Changing a minibinder against a Streptomyces SUKH-3 immunity protein

A tryptophan on one of the target's helices sat at the centre of this site, its broad ring surrounded by binder side chains. The target was a SUKH-3 immunity protein from a toxin-antitoxin system of an unclassified Streptomyces, possibly a single domain of it, and the binder was a 79-residue minibinder. All structures and outcomes here came from computer models, and none was checked in the laboratory.

Target sequence: MNLAEQCATIDQLWASPFPDDHGRSAAGWGGPGYAVAELTRRHGPREEAEDRAEADRAALSALLTQGWGPPYRFSLWSVHTRALEQGAVVPEPWGWLSACAQELHSWCVGERWVALAVAHQGDDQPYQLLAVVTDVAPP

Starting binder: DLDFIFNARDPETRRKLRRAHRAAFRFLRRIRRLAREQGLTLEEVRRLLREAKAAALYYLRHIADDPERRAFERYLFGP

Computed backbone of the complex, before any changes:
Amino acid sequence: MNLAEQCATIDQLWASPFPDDHGRSAAGWGGPGYAVAELTRRHGPREEAEDRAEADRAALSALLTQGWGPPYRFSLWSVHTRALEQGAVVPEPWGWLSACAQELHSWCVGERWVALAVAHQGDDQPYQLLAVVTDVAPP
Amino acid sequence: DLDFIFNARDPETRRKLRRAHRAAFRFLRRIRRLAREQGLTLEEVRRLLREAKAAALYYLRHIADDPERRAFERYLFGP
Repeated sequence: MNLAEQCATIDQLWASPFPDDHGRSAAGWGGPGYAVAELTRRHGPREEAEDRAEADRAALSALLTQGWGPPYRFSLWSVHTRALEQGAVVPEPWGWLSACAQELHSWCVGERWVALAVAHQGDDQPYQLLAVVTDVAPP
Repeated sequence: DLDFIFNARDPETRRKLRRAHRAAFRFLRRIRRLAREQGLTLEEVRRLLREAKAAALYYLRHIADDPERRAFERYLFGP
């Protein structure tokens, strides 16, 4: 998926209503208050695949910056460690994001948040660049 | 904020910081998996988390008294 197609996917996610139930949709998957789409997928040795996925995010983030301004870049470290240390429930989509990603590039666009995440959902899974759109404020 | 990792001018320092950060997250994911599978207490989770932070800092043992190492320490142990 090239950068133009990635932007179009994000625009479609942003403009669409969120699913009532967690599940797959034509654009990807989602649940109440959020929607997710895979933008890129990187196979191969872990560090190389992660580096390539981070490069994918950097390229898209630079393009989106032209229209939305610079992203708020934040680490999921404190979200995840606080949840573990306190036994707290983290609201979705931030809960599952904290389990598979390290850092987000995020923008507040109108009444919704858009986030780009480099995700690794299992040791034998590829690295993905994900677009997340949500009406749930980051924690 | 992770800018201290990406803006470090020395490429070797950037690589070490990125590896330490990735290692910290790998330890965190292992702790989460272990806690779920074995039903760890909060005290056990806190102990393991302290050990993971120390192990991540060990990746940086050859970057003594560097501003970037101190920034990473603040990131790991900050409020």

That tryptophan, target Trp77, began a largely helical surface running through His80, Thr81, Leu84 and Glu85. Another target helix presented the acidic Glu47, Glu50, Asp51 and Glu54, while strands contributed Arg73, Phe74, Ser75 and Glu103. Every change below was made in the binder, and each variant was compared with the parent, the best design up to that point.

1. Leu49Tyr + Tyr75Trp. In the binder's second helix, Leu49 packed against target Thr81 and Glu85; in the third, Tyr75 lay against target Ser75 and Trp77 and hydrogen-bonded to the serine. Predicted affinity was lower. The variant could not be placed reliably on the target. Both replacements were larger, so crowding was plausible, though neither could be singled out.

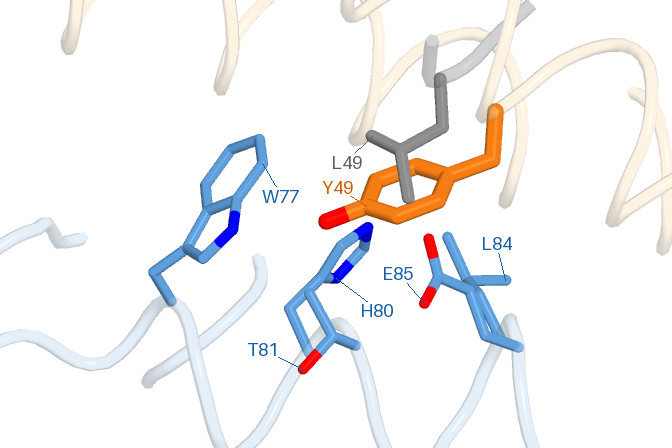
Leu49Tyr near target Trp77, Thr81 and Glu85, with the old side chain gray, the new one orange and target residues blue. Throughout, dashed lines are the polar contacts of just the one model drawn; some don't hold up in repeat predictions, and the text doesn't count them.

2. Arg46Leu + Leu49Phe. Arg46, also in the second helix, rested on target Glu85 and hydrogen-bonded to its backbone, while Leu49 touched target Thr81 and Glu85. The predicted effect was negative, and no dependable binding arrangement emerged. Leucine's side chain cannot supply a hydrogen bond, and phenylalanine may have been too bulky at 49.

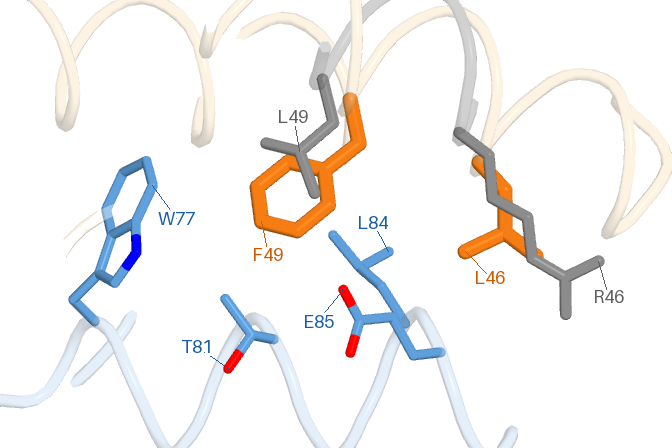
Arg46Leu + Leu49Phe with target Thr81, Leu84 and Glu85.

3. Arg29Lys. This arginine in the first helix only grazed target Ala99, Cys100 and Ala101. Predicted affinity was essentially unchanged, so the parent stayed. Lysine brushed target His80, Ala99 and His120, and binder Phe25 gained contact with target Ala101. Swapping one long, positive side chain for another at a marginal contact probably altered little.

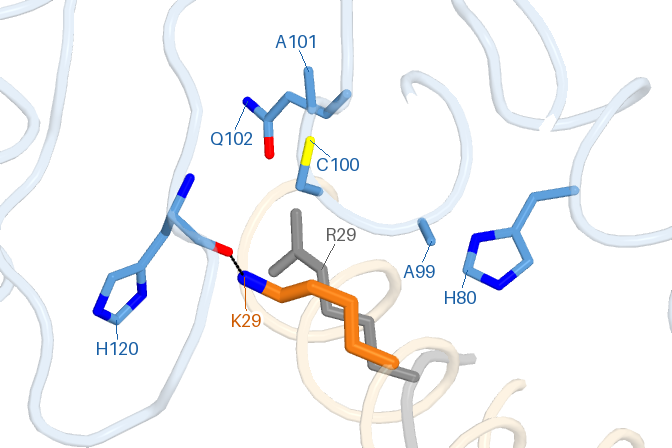
Arg29Lys beside target His80, Ala99, Ala101 and His120.

4. Phe25Leu + Leu42Pro. Phe25, in the first helix, packed on target Trp77 and Gln102, and Leu42, in the second, met target Gln86. The pair lowered predicted affinity and left the binder's position uncertain. Leucine offers the tryptophan less surface than an aromatic ring does, and proline can disrupt a helix; either might have been responsible.

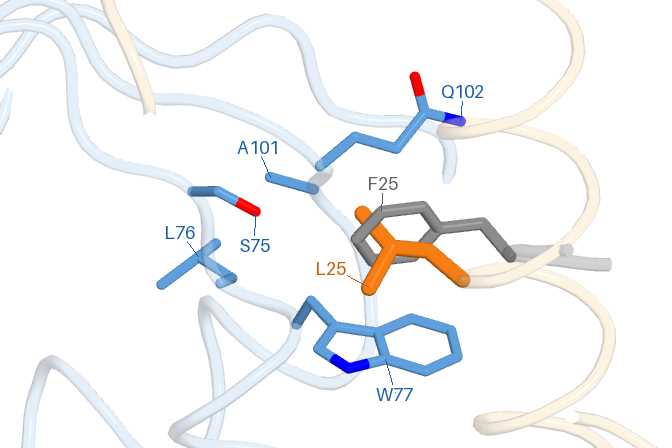
Phe25Leu among target Leu76, Trp77 and Gln102.

5. Tyr75Lys + Leu76Val. These third-helix neighbours both leaned on target Trp77, and Tyr75 also hydrogen-bonded to target Ser75. The predicted effect was negative. With no trustworthy model of the complex, one could only suspect that losing a ring and shortening the leucine left the tryptophan poorly covered.

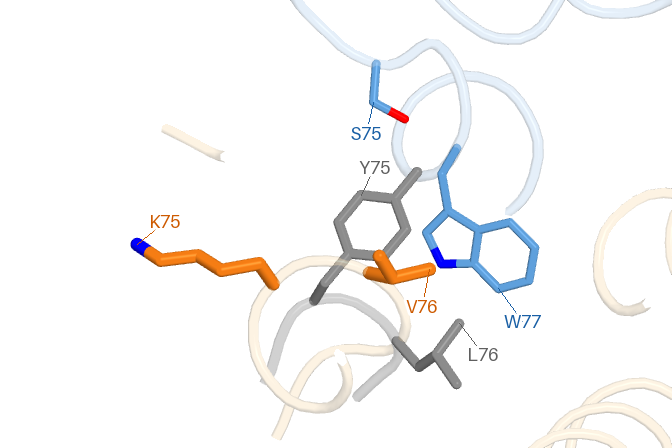
Tyr75Lys + Leu76Val laid onto the parent's pose, with target Ser75 and Trp77.

6. Arg22Leu. From the first helix, Arg22 packed on target Glu50 and formed salt bridges with Glu50, Asp51 and Glu54. Predicted affinity fell, and the binder found no well-defined position. This single change tied the loss to position 22, most likely because leucine put uncharged hydrocarbon where clustered carboxylates had been paired with a positive group.

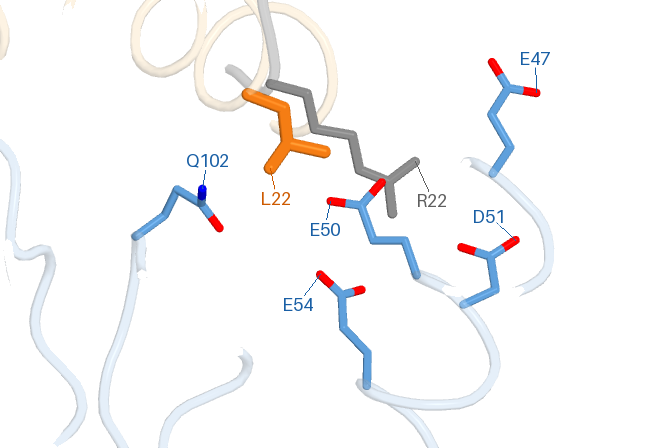
Arg22Leu facing target Glu47, Glu50, Asp51 and Glu54.

7. Arg22Ala + Phe25Lys. Arg22 bridged the target's acidic helix, and Phe25 lay on target Trp77 and Gln102. Together the changes had a negative predicted effect, without a credible model of the complex. That agreed with a need for charge at 22, although the missing ring at 25 could also have contributed.

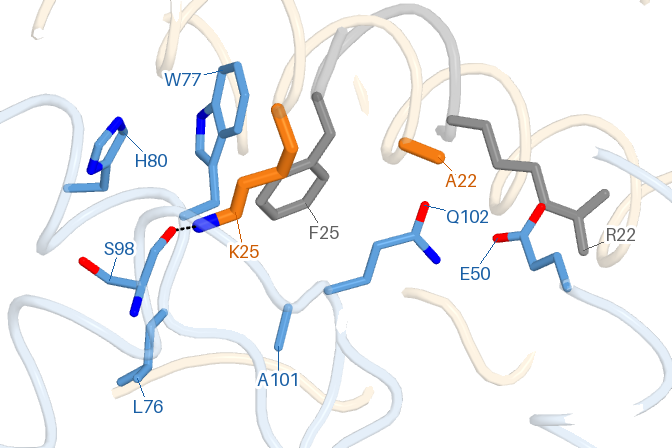
Arg22Ala + Phe25Lys with target Glu50, Trp77 and Gln102.

8. Phe6Pro. In the binder's N-terminal loop, Phe6 packed against target Arg73. Predicted affinity was much higher, and this variant became the parent. Proline itself made no lasting contact. Elsewhere, binder His21 gained a hydrogen bond to target Ser75, Tyr75 reached target Phe74 and Leu42 reached target Glu85, while binder Leu2, Leu28 and Arg32 each gave up some packing. Proline restricts the backbone, so the gain may have been indirect, with a stiffer loop letting the binder settle differently.

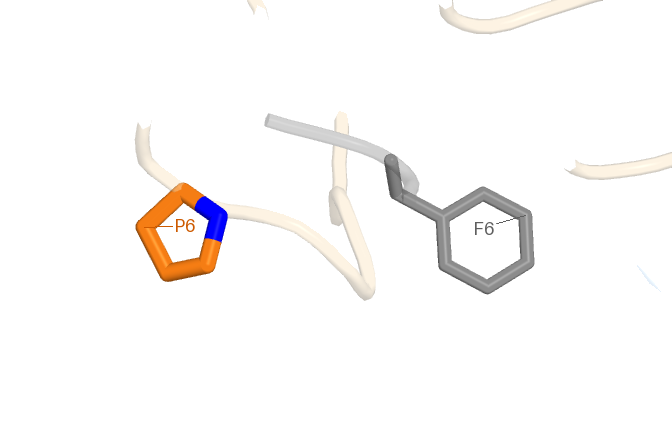
Phe6Pro with the old binder laid onto the new pose and no target residue close enough to be drawn.

9. Asp1Ser + Asp3Asn. In the same loop, Asp1 had no consistent partner and Asp3 just brushed target Arg73. The predicted effect was positive, and both changes were carried forward. Ser1 remained free, and Asn3 lightly touched target Arg73 and Phe74. These contacts explained little; shedding negative charge may have suited a largely acidic site.

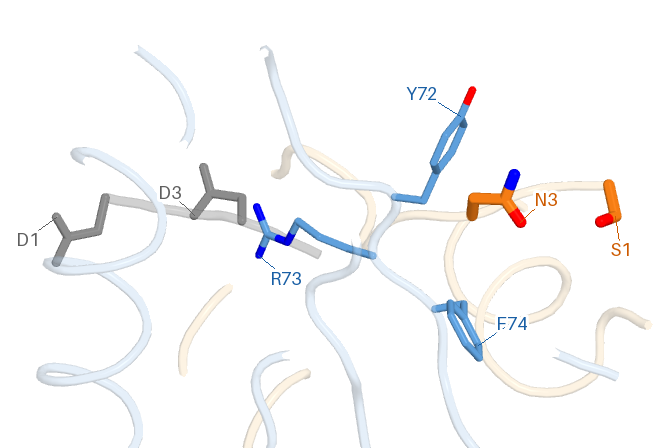
Asp1Ser + Asp3Asn near target Tyr72, Arg73 and Phe74, with the old binder laid onto the new pose.

10. Ile5Asp + Phe77Leu. Loop residue Ile5 grazed target Arg73 and Glu103. Binder Phe77, in the third helix, packed on target Trp77 and made a backbone hydrogen bond to target Ser78. Predicted affinity was lower. Asp5 formed a salt bridge with target Arg73, and Leu77 still touched the tryptophan, but the Ser78 bond disappeared. Despite new hydrogen bonds elsewhere, binder Arg18 and Arg22 lost their bridges to target Glu54 and Asp51 respectively, so the losses may have outweighed the gains.

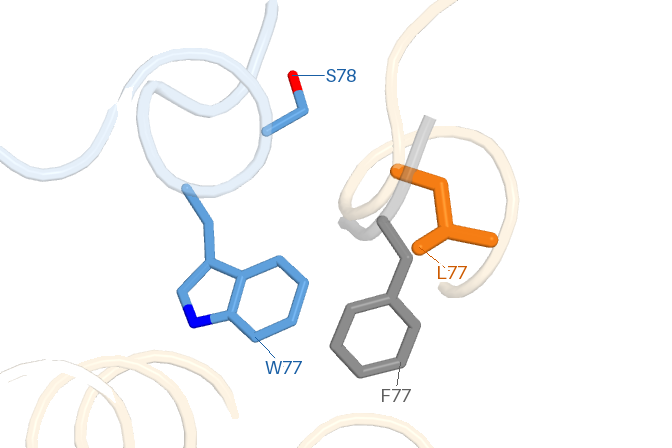
Phe77Leu beside target Trp77 and Ser78.

11. Arg29Val + Tyr75Thr. Arg29 skimmed the target from Ala99 to Gln102. Tyr75 now packed on target Phe74, Ser75 and Glu103 and hydrogen-bonded to the glutamate. The predicted effect was strongly negative, and the binder's placement was unreliable. Threonine keeps a hydroxyl but lacks tyrosine's reach and flat surface. That was the likelier cause, although valine, which favors helices less than arginine, could have shared the blame.

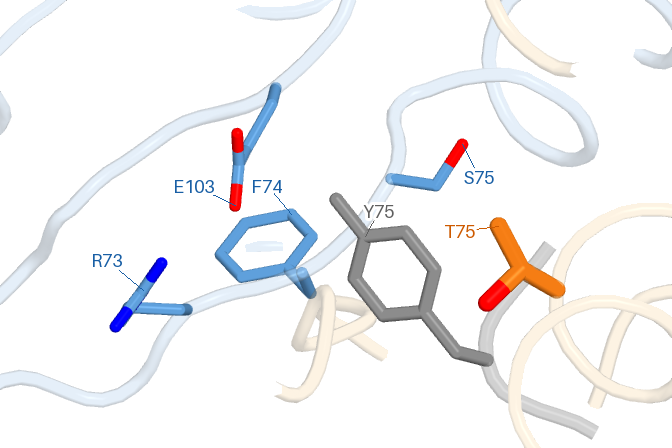
Tyr75Thr laid onto the parent's pose, with target Phe74, Ser75 and Glu103.

12. Arg29Met + Phe77Met. Arg29 made only glancing contacts, whereas binder Phe77 engaged target Trp77 and Ser78. Predicted affinity dropped sharply. Met29 packed on target His80 and Ala99, but Met77 held no stable contact. Some contacts appeared elsewhere, while binder Tyr75 lost target Phe74 and its bond to Glu103, and Leu49 lost target Thr81. A loosened third helix seemed a reasonable explanation, though neither change was tried alone.

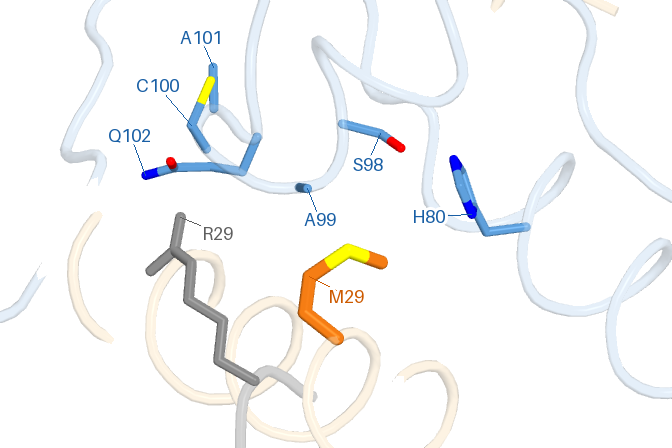
Arg29Met near target His80 and Ala99.

13. Arg18Glu + Leu76Phe. Arg18, in the first helix, formed salt bridges with target Asp51 and Glu54, and binder Leu76 packed on target Trp77. The result was a much lower predicted affinity. Phe76 kept that packing and added a backbone hydrogen bond to target Ser75, whereas Glu18 lost the bridges and merely grazed target Arg73. Reversing a charge beside the acidic helix was the more probable cause.

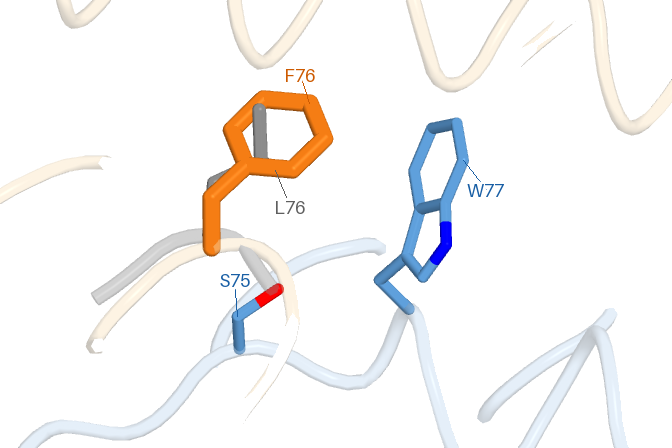
Leu76Phe with target Ser75 and Trp77.

14. Arg22Asn + Arg26Asn. Arg22 now bridged target Glu47, Glu50, Asp51 and Glu54, while Arg26, one turn along, had no regular partner. A large negative effect was predicted. Asn22 managed only a hydrogen bond to target Glu50, and Asn26 stayed unengaged. As with leucine and alanine at 22, a neutral side chain apparently could not replace arginine, though the charge lost at 26 may also have counted.

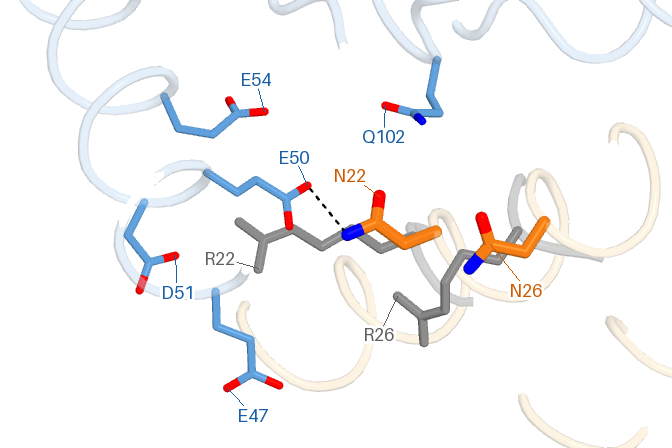
Arg22Asn + Arg26Asn opposite target Glu47, Glu50, Asp51 and Glu54.

15. His21Asn + Gly78Glu. His21, in the first helix, hydrogen-bonded to target Ser75 and packed on Gln102. Gly78, in the C-terminal loop, made a backbone hydrogen bond to target Ser78. Predicted affinity went down. Asn21 bonded to target Gln102 instead, and Glu78 scarcely reached Ser78. Losing the bonds to the serines may have mattered, and glycine may have allowed a backbone shape that glutamate disfavors.

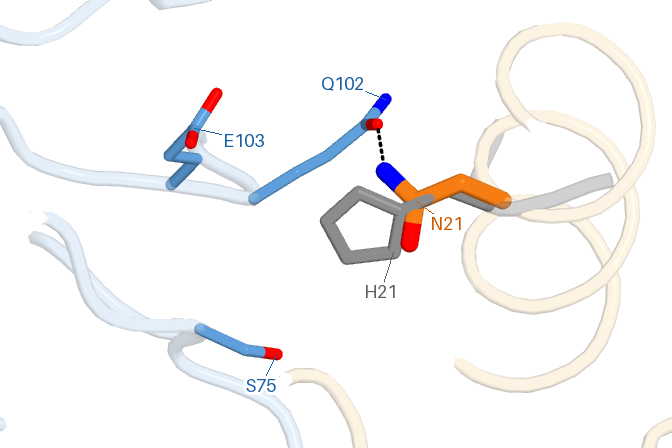
His21Asn among target Ser75, Gln102 and Glu103.

16. Leu49Arg. In this parent, Leu49 packed against target Thr81, Leu84 and Glu85. The predicted effect was strongly negative, and no convincing complex was modelled. Although a target glutamate lay nearby, the spot seemed to suit a compact nonpolar side chain better than a long, charged one.

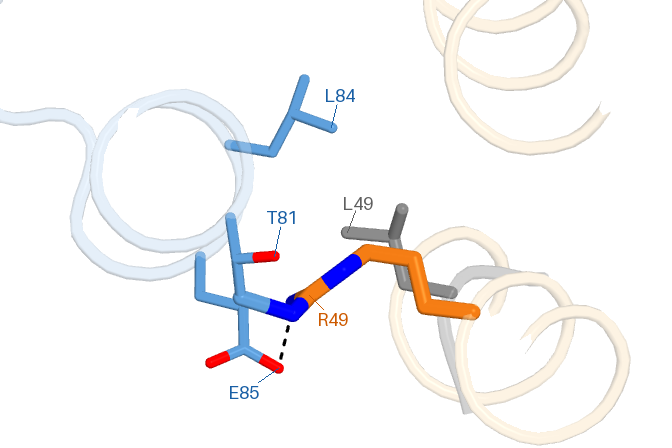
Leu49Arg against target Thr81, Leu84 and Glu85.

17. Arg19Ala. This first-helix arginine formed a salt bridge with target Glu47. Predicted affinity hardly moved, and the parent was kept. Alanine made no persistent contact. The bridge probably contributed little because it lay at the end of the acidic patch, where water could take its place.

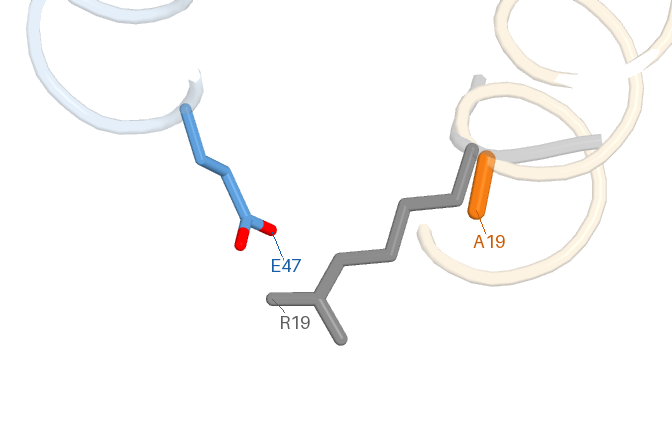
Arg19Ala near target Glu47.

18. His21Arg + Val45Ile. His21 touched target Ser75 and Gln102, and Val45, in the second helix, packed on target Leu84. Predicted affinity rose greatly, making this variant the parent. Arg21 formed salt bridges with target Glu54 and Glu103 and a hydrogen bond to Gln102, despite lying near the like-charged target Arg57. Ile45 stayed on Leu84, while binder Leu28 and Leu76 lost some packing. Linking the acidic helix to the strand was an attractive explanation, but the larger isoleucine could also have helped.

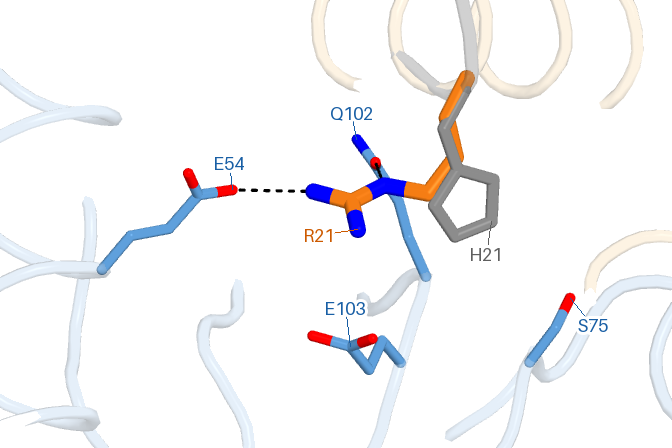
His21Arg with target Glu54, Ser75, Gln102 and Glu103.

19. Leu49Arg. In the new parent, Leu49 lay on target Thr81 and Glu85. Predicted affinity was far lower. Arg49 kept both contacts and added a salt bridge to Glu85, and binder Tyr75 reached target Arg73. However, binder Ala52 lost target Trp77, and Arg18 lost its bridge to target Glu54. The longer side chain may have shifted the binder, consistent with the results for tyrosine and phenylalanine here.

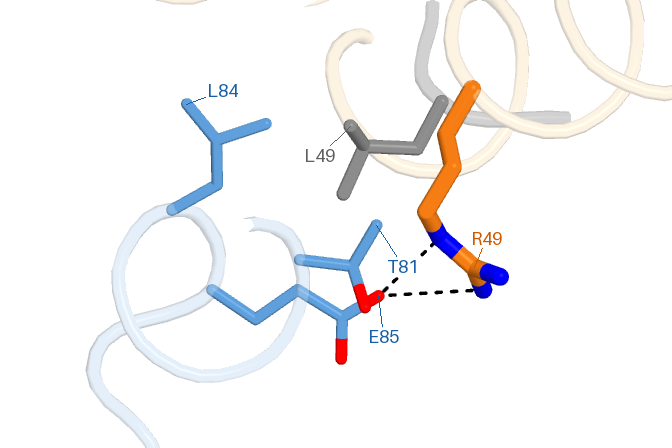
Leu49Arg beside target Thr81, Leu84 and Glu85.

The best design was variant 18, carrying Asp1Ser + Asp3Asn + Phe6Pro + His21Arg + Val45Ile. Its predicted affinity was much higher than that of the starting binder, and its interface was modelled with confidence.

Final binder: SLNFIPNARDPETRRKLRRARRAAFRFLRRIRRLAREQGLTLEEIRRLLREAKAAALYYLRHIADDPERRAFERYLFGP

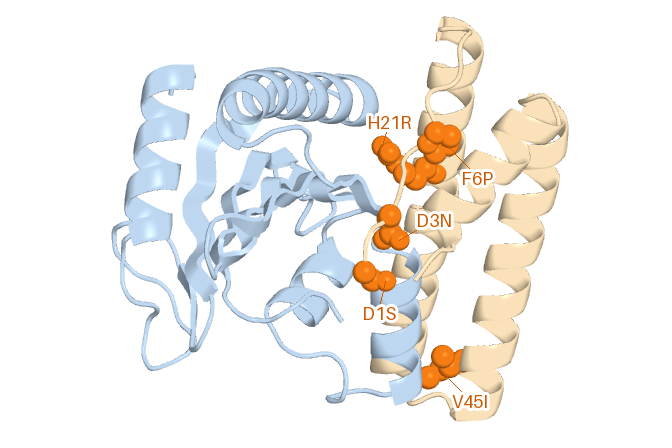
The final complex, with the target pale blue, the binder pale orange and side chains that differ from the start as orange spheres.

The predictions favored positive charge facing the target's acidic helix. Binder Arg22 had the clearest support, with Arg21 and Arg18 supported by paired changes, whereas Arg19 was dispensable. Around target Trp77, they favored keeping the rings of binder Phe25 and Phe77, with Tyr75 reaching target Phe74, Ser75 and Glu103, although these positions were changed only in pairs. Along target Thr81, Leu84 and Glu85, the preferred design had aliphatic side chains, Ile45 and Leu49, beside Arg46. In the binder's loops, the models favored proline at 6, neutral residues at 1 and 3, and probably glycine at 78.

The predictions argued against removing the charge at binder position 22, reversing it at 18, putting a bulkier or charged residue at 49, and giving up the rings at 25, 75 and 77. A new salt bridge was not enough by itself: the variants that gained one at position 5 or 49 lost contacts elsewhere and had lower predicted affinity.